Target, DUF7214 domain-containing protein: MSITITRHAGPLDLVRIRACDERSTIAMALEVNLSQFGGDRYWQIAVIRSAPGLLEPVTYPRIDDERDAETWIRYLAELVLRAEQAEAVTQ

Starting design, a 70-residue minibinder: MSRLFRLLLERIKDFKELVESSDGENKKKARSAWRYFKRKFPDVSEDDDEDIMEALIYLISLEEKIKKNN

Predicted structure:
């Protein structure tokens, strides 16, 4: 299985870093910049391809450095794929 | 309706209640945060999980900024 990392500007120039396989996006790091409300820029990790119970975004860390965020989403995407493979084998 | 989109709609409702329950300067900040959210995410498709998740993350982050001043 192969994880691809891509970068895109989302709506209103918000940056997304995606960890994808051939089917869809598995995990993302999203740029959050709320400086007008008092706060530093950070990357919020999110898993998009749900296992049940993984829908709450605050479960995952906020990351200061973009390269660390990329490492996190690659790792999380690999974990999701391994979990999907383990599920398929036990069927 | 997707589970993520249902969650977004629930969080939008919660945010609106937060704005209404806020007072003083915090209410001004809460209203400004709501306007910011509407401008950034004016029409989130229930079929676009990436946009839904991004909207959720921004809404939660905005809520946090408002609650830290309460």
């Amino acid at each position: 299985m192969s994880i691809t990392i891509t970068r895109h500007a989302g709506p209103l120039d918000l940056v997304r870093i995606r960890a994808c396989d051939e089917r869809s996006t598995i995990a993302m790091a999203l740029e959050v910049n709320l400086s007008q409300f008092g706060g530093d820029r950070y990357w919020q990790i999110a898993v998009i391809r749900s296992a049940p119970g993984l829908l709450e975004p605050v479960t995952y860390p906020r990351i200061d450095d973009e390269r660390d965020a990329e490492t996190w989403i690659r790792y999380l995407a690999e974990l999701v794929l391994r979990a999907e493979q383990a599920e398929a084998v036990t069927q | 309706m997707s589970r993520l989109f249902r969650l977004l709609l629930e969080r939008i409702k919660d945010f609106k209640e937060l704005v209404e329950s806020s007072d003083g300067e915090n209410k001004k900040k809460a209203r400004s945060a709501w306007r910011y959210f509407k401008r950034k995410f004016p029409d989130v498709s229930e079929d676009d999980d990436e946009d839904i998740m991004e909207a959720l993350i921004y809404l939660i982050s905005l809520e946090e900024k408002i609650k830290k001043n309460n």

The site was a strand surface on the target, with hydrophobic L14, M28, L30, V32 and A46 alongside charged R16 and R18, bordered by loop residues L34 and F37 and by helical P57. The binder laid helix 3 against these strands, while helix 2 met target L12, L14 and the F37 loop. Every structure and effect on binding described here was computed rather than measured. Each candidate carried substitutions in the binder and was compared with the incumbent, the best design up to that point.

The first candidate, K29->L, was predicted to gain in binding over the starting design. This helix 2 position packed on target F37 both before and after, and an uncharged side chain may have suited that aromatic neighbor better. Binder K40 also gained a hydrogen bond to the backbone of target L12. The candidate became the incumbent.

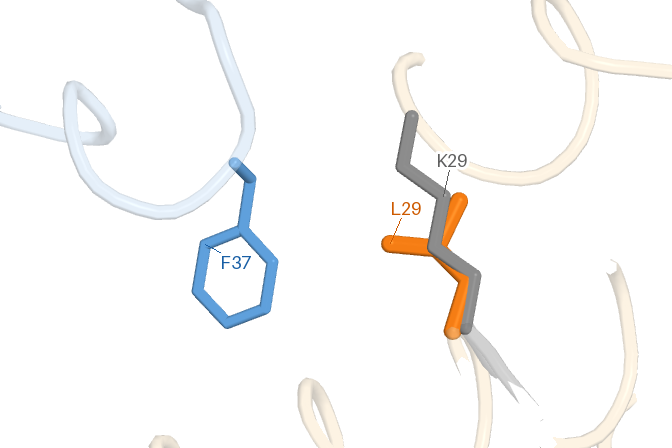
K29->L beside target F37, with the old side chain in gray, the new one in orange and target residues in blue. Only one of the repeated predictions is pictured each time, with dashes for its possible hydrogen bonds; only those that persist from model to model count as bonds in the text.

The R39->Y + E50->Q candidate underperformed the incumbent in predicted binding. In helix 2, Y39 packed on target L12, which arginine had only grazed. In helix 3, Q50 kept the hydrogen bond to target T25 but lacked glutamate's salt bridges to target R16 and R18, and binder D51 lost its bridge to R16 too. The missing charge pairs were a plausible cause, though neither substitution was tried alone.

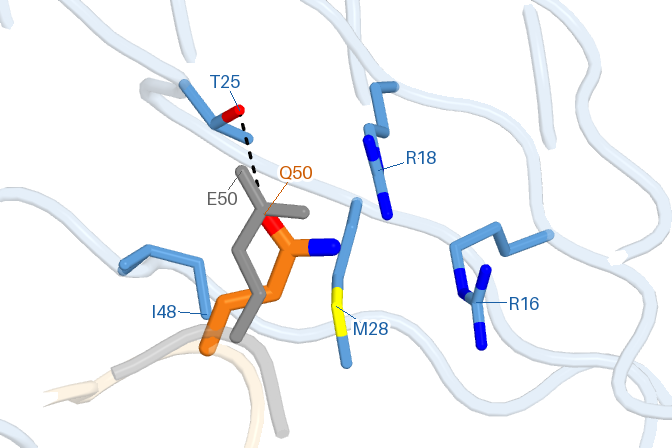
E50->Q with target R16, R18, T25, M28 and I48.

In the presence of E50->D, modelled binding appeared diminished. Aspartate retained the salt bridge to target R18 and the hydrogen bond to target T25, but no longer paired with target R16. Negative charge alone seemed insufficient: glutamate's extra methylene probably let it reach both arginines. E50 stayed.

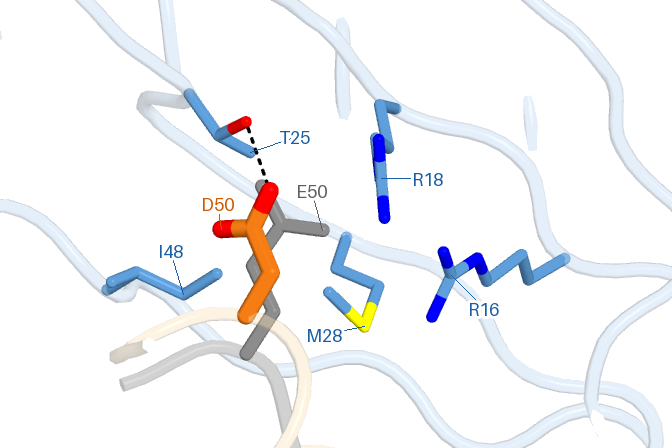
E50->D with target R16, R18, T25, M28 and I48.

After L29->V, the predicted affinity was about the same. The shorter valine hardly reached target F37, where leucine had packed, suggesting that close contact here contributed little. L29 was retained.

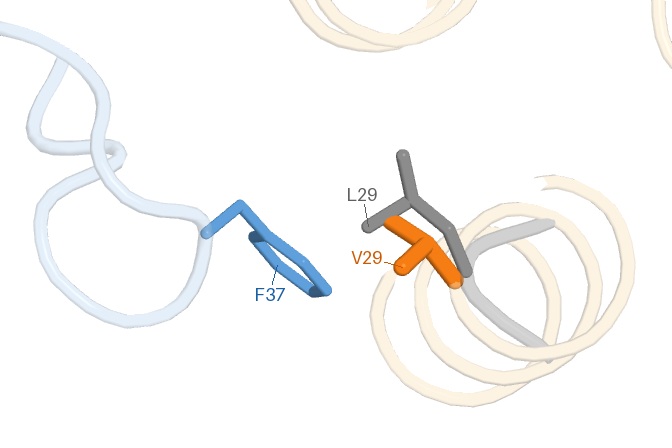
L29->V beside target F37.

Changing L29->M made the computed hold on the target neither tighter nor looser. Methionine, too, only brushed target F37. With three nonpolar residues performing alike, the earlier gain may have come more from removing lysine than from any particular fit of leucine, which remained in place.

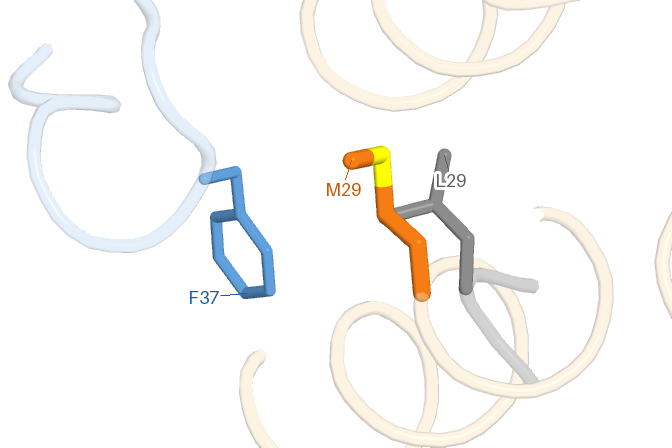
L29->M beside target F37.

Next came S61->F, which did little to change predicted binding. This helix 3 serine had hydrogen-bonded to target Y42, whereas phenylalanine packed on target V32, Y42, Q44 and R62. Meanwhile, binder K40 lost its bond to the target L12 backbone and binder F41 lost contact with target L14. Those losses may have offset the ring's new packing, and it was not adopted.

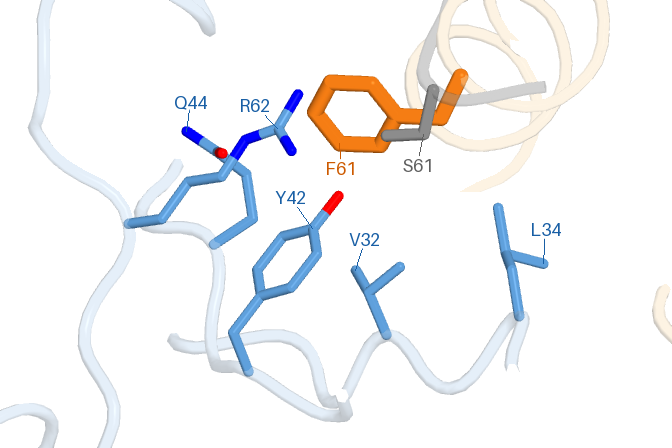
S61->F with target V32, L34, Y42, Q44 and R62.

For E54->L, the predicted result was a loss in binding relative to the incumbent. Glutamate at this helix 3 position had packed on target R16 and L30 and formed a salt bridge with R16. Leucine gave up the bridge, kept the packing and added target M28, while binder Y58 lost its hydrogen bond to the target N33 backbone. The contacts alone did not settle whether charge or shape was responsible.

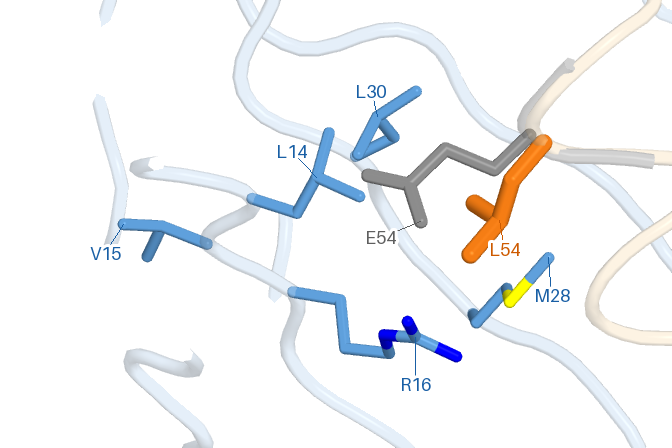
E54->L with target L14, V15, R16, M28 and L30.

The D49->E candidate fell far short of the incumbent in predicted binding. Aspartate in helix 3 had made only marginal contact with target I48, yet lengthening it left the binder without a reliable placement on the target. So slight an original contact did not explain so large a loss.

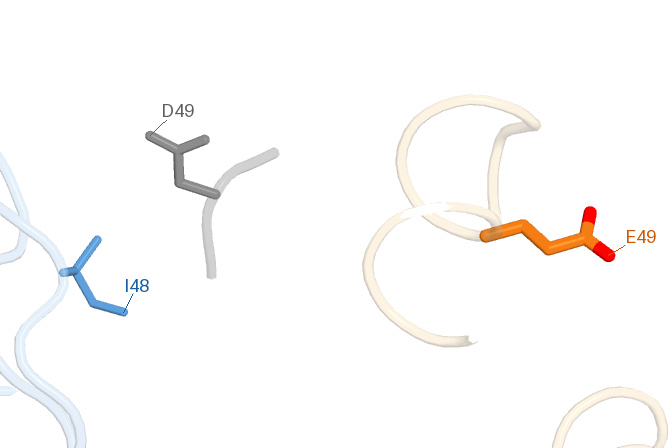
D49->E near target I48, with the variant laid onto the earlier design's pose.

With S32->Y + K65->F, modelled binding appeared essentially unaffected. In helix 2, Y32 hydrogen-bonded to target Q36 and packed on target F37, which serine had scarcely touched. In helix 3, F65 added target L34 and G39 to lysine's contacts with F37 and G38. Binder Y58, however, lost its packing and backbone hydrogen bond at target E31. More contact with the loop brought no net benefit, and neither substitution was kept.

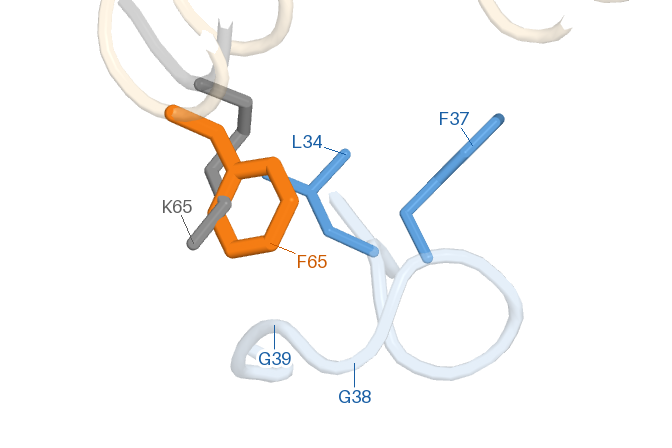
K65->F with target L34, F37, G38 and G39.

After E54->R, the expected affinity was far lower. Arginine formed a salt bridge with target D13 and packed on target R16, M28 and L30, but it put a positive charge close to R16, where glutamate had supplied a negative one. Repulsion, perhaps compounded by bulk, likely outweighed the new bridge.

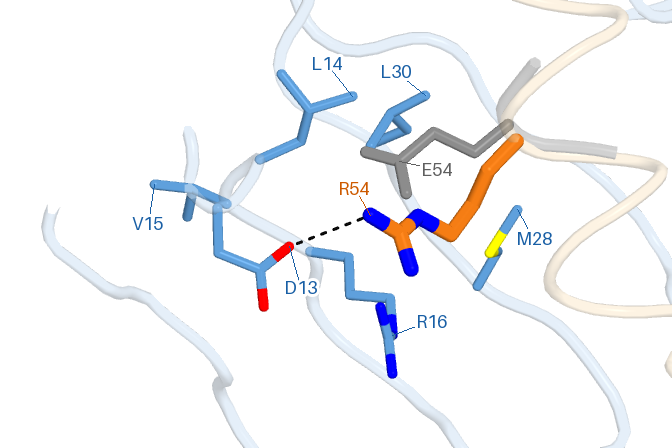
E54->R with target D13, L14, V15, R16, M28 and L30.

The change D49->I greatly loosened the predicted hold on the target. A hydrophobic residue might have seemed a natural partner for target I48, but again no dependable pose emerged. Both replacements were larger than aspartate, hinting at a size limit, although there were no contacts to confirm it.

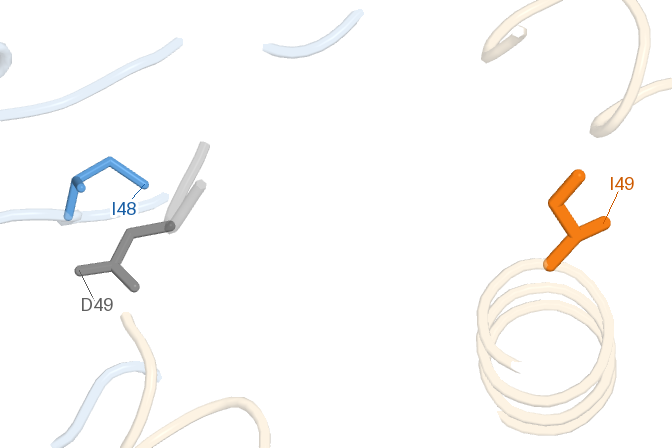
D49->I near target I48, with the variant laid onto the earlier design's pose.

Then came M53->D, which was predicted to hurt binding severely. Methionine had extended from helix 3 to target A46, I48 and P57, and aspartate retained only I48. A short, charged side chain probably left this nonpolar patch unfilled while paying a penalty for shedding water. M53 stayed.

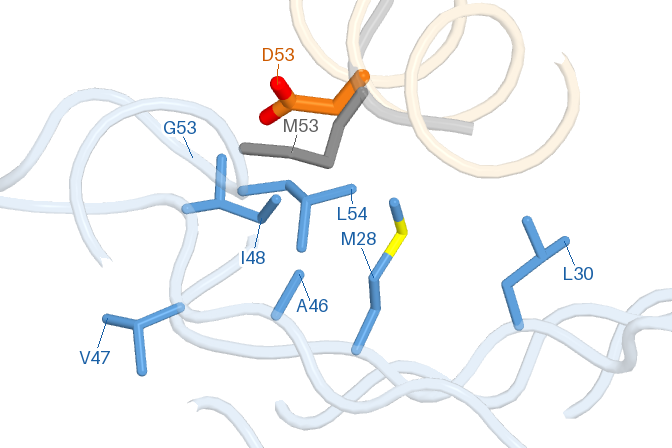
M53->D with target M28, L30, A46, V47, I48, G53 and L54.

For E54->V, the computed result was a gain in binding over the incumbent. Valine dropped all contact with target R16 and packed on target M28 and L30. Around it, binder M53, I57 and Y58 gained packing on target M28, P57 and L30, respectively. Leucine had also lost the salt bridge and the Y58 bond to target N33, so those losses could not by themselves explain its poorer showing. Size was the likelier distinction, with compact valine letting the helix settle against the hydrophobic strands. This candidate became the incumbent, carrying L29 and V54.

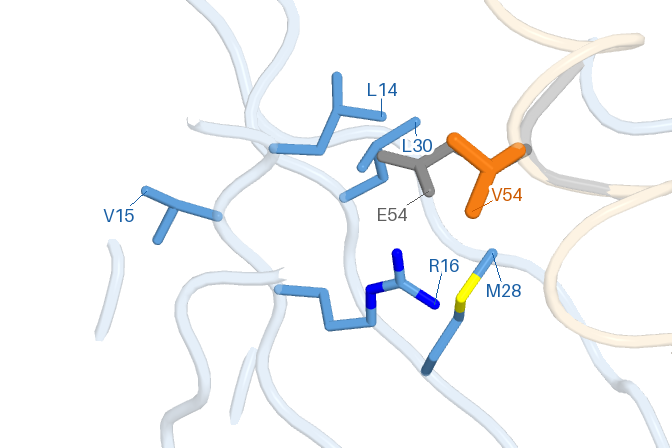
E54->V with target L14, V15, R16, M28 and L30.

The I60->V + L62->K candidate underperformed the incumbent by a wide margin in predicted binding, and yielded no trustworthy pose. In helix 3, I60 had packed on target P57 and V58, and L62 on target L34 and F37. Trimming one hydrophobic contact and putting a charge in the other could each have done harm, and their effects could not be separated.

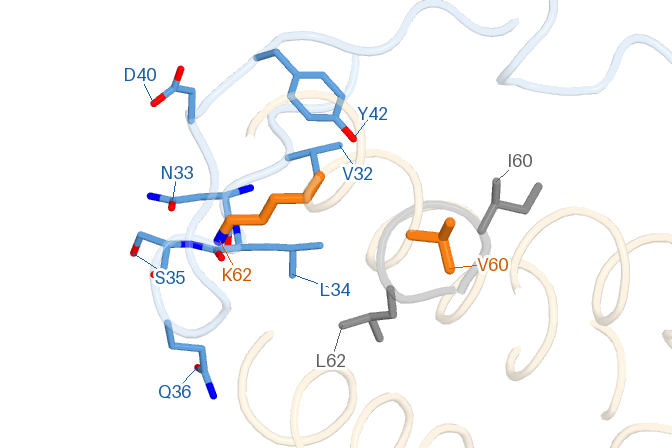
I60->V + L62->K with target V32, N33, L34, S35, Q36, D40 and Y42, with the variant laid onto the earlier design's pose.

In the presence of D49->S, modelled binding appeared unchanged. Serine, like aspartate, just skimmed target I48. The negative charge therefore seemed dispensable, at least alongside V54, and the result fitted a preference for small residues here. D49 was retained.

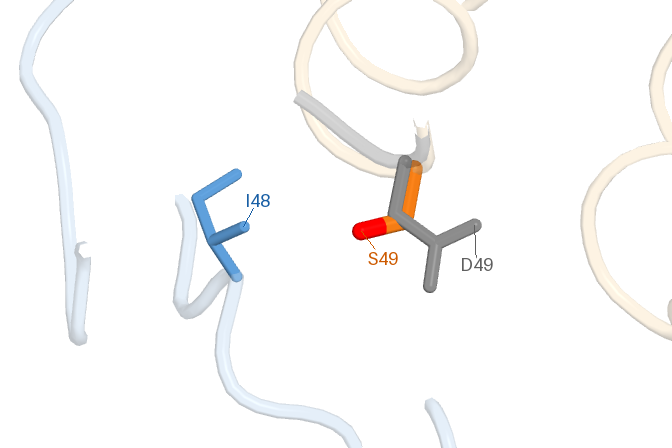
D49->S near target I48.

After S61->A + K65->L, the predicted affinity was higher. A61 gave up the hydrogen bond to target Y42 and lay in light contact with target V32, L34, Y42 and R62. L65 exchanged lysine's packing on target F37 and hydrogen bond to the target G38 backbone for packing on target L34 and G39. Binder L56 also gained contact with target P57. A less polar end to helix 3 may have suited this surface, but neither substitution could be credited alone. Both were kept.

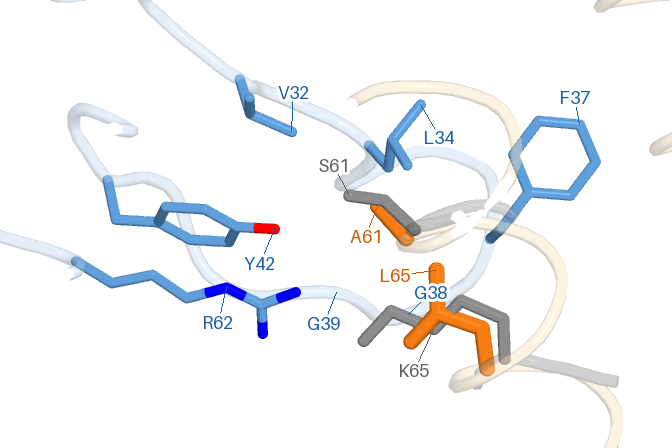
S61->A + K65->L with target V32, L34, F37, G38, G39, Y42 and R62.

The best design overall carried K29->L + E54->V + S61->A + K65->L. It was predicted to bind far better than the starting design, with a confidently modelled interface.

Final design: MSRLFRLLLERIKDFKELVESSDGENKKLARSAWRYFKRKFPDVSEDDDEDIMVALIYLIALEELIKKNN

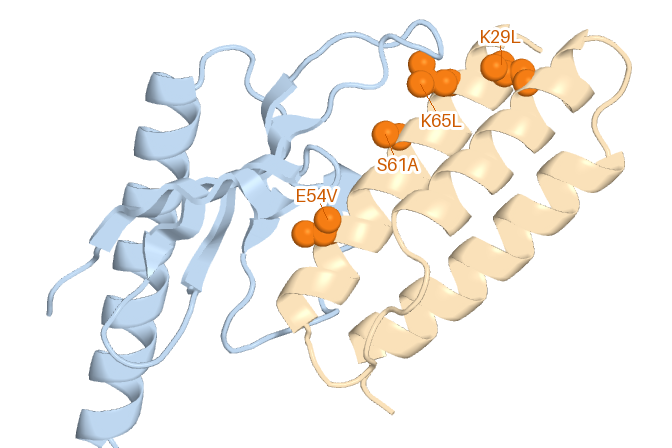
The whole final complex, with the target in pale blue, the binder in pale orange and side chains that differ from the start as orange spheres.

Overall, the predictions favored a hydrophobic face on binder helix 3: a long nonpolar M53 on target M28, A46, I48 and P57, and a compact V54 on target M28 and L30. Binder I57 and Y58 continued that face, though neither was varied, and I60 and L62 were best left as a pair. Beside it, binder position 50 favored glutamate, able to pair with both target R16 and R18. Near the target's L34 and F37 loop, the predictions favored leucine, valine or methionine at binder position 29, and A61 together with L65.

The choices to avoid, by these predictions, were aspartate at binder positions 50 and 53, leucine or especially arginine at 54, and larger residues such as glutamate or isoleucine at 49. Aromatic additions at binder positions 32, 61 and 65 made more contacts but, in the candidates tried, brought no predicted gain.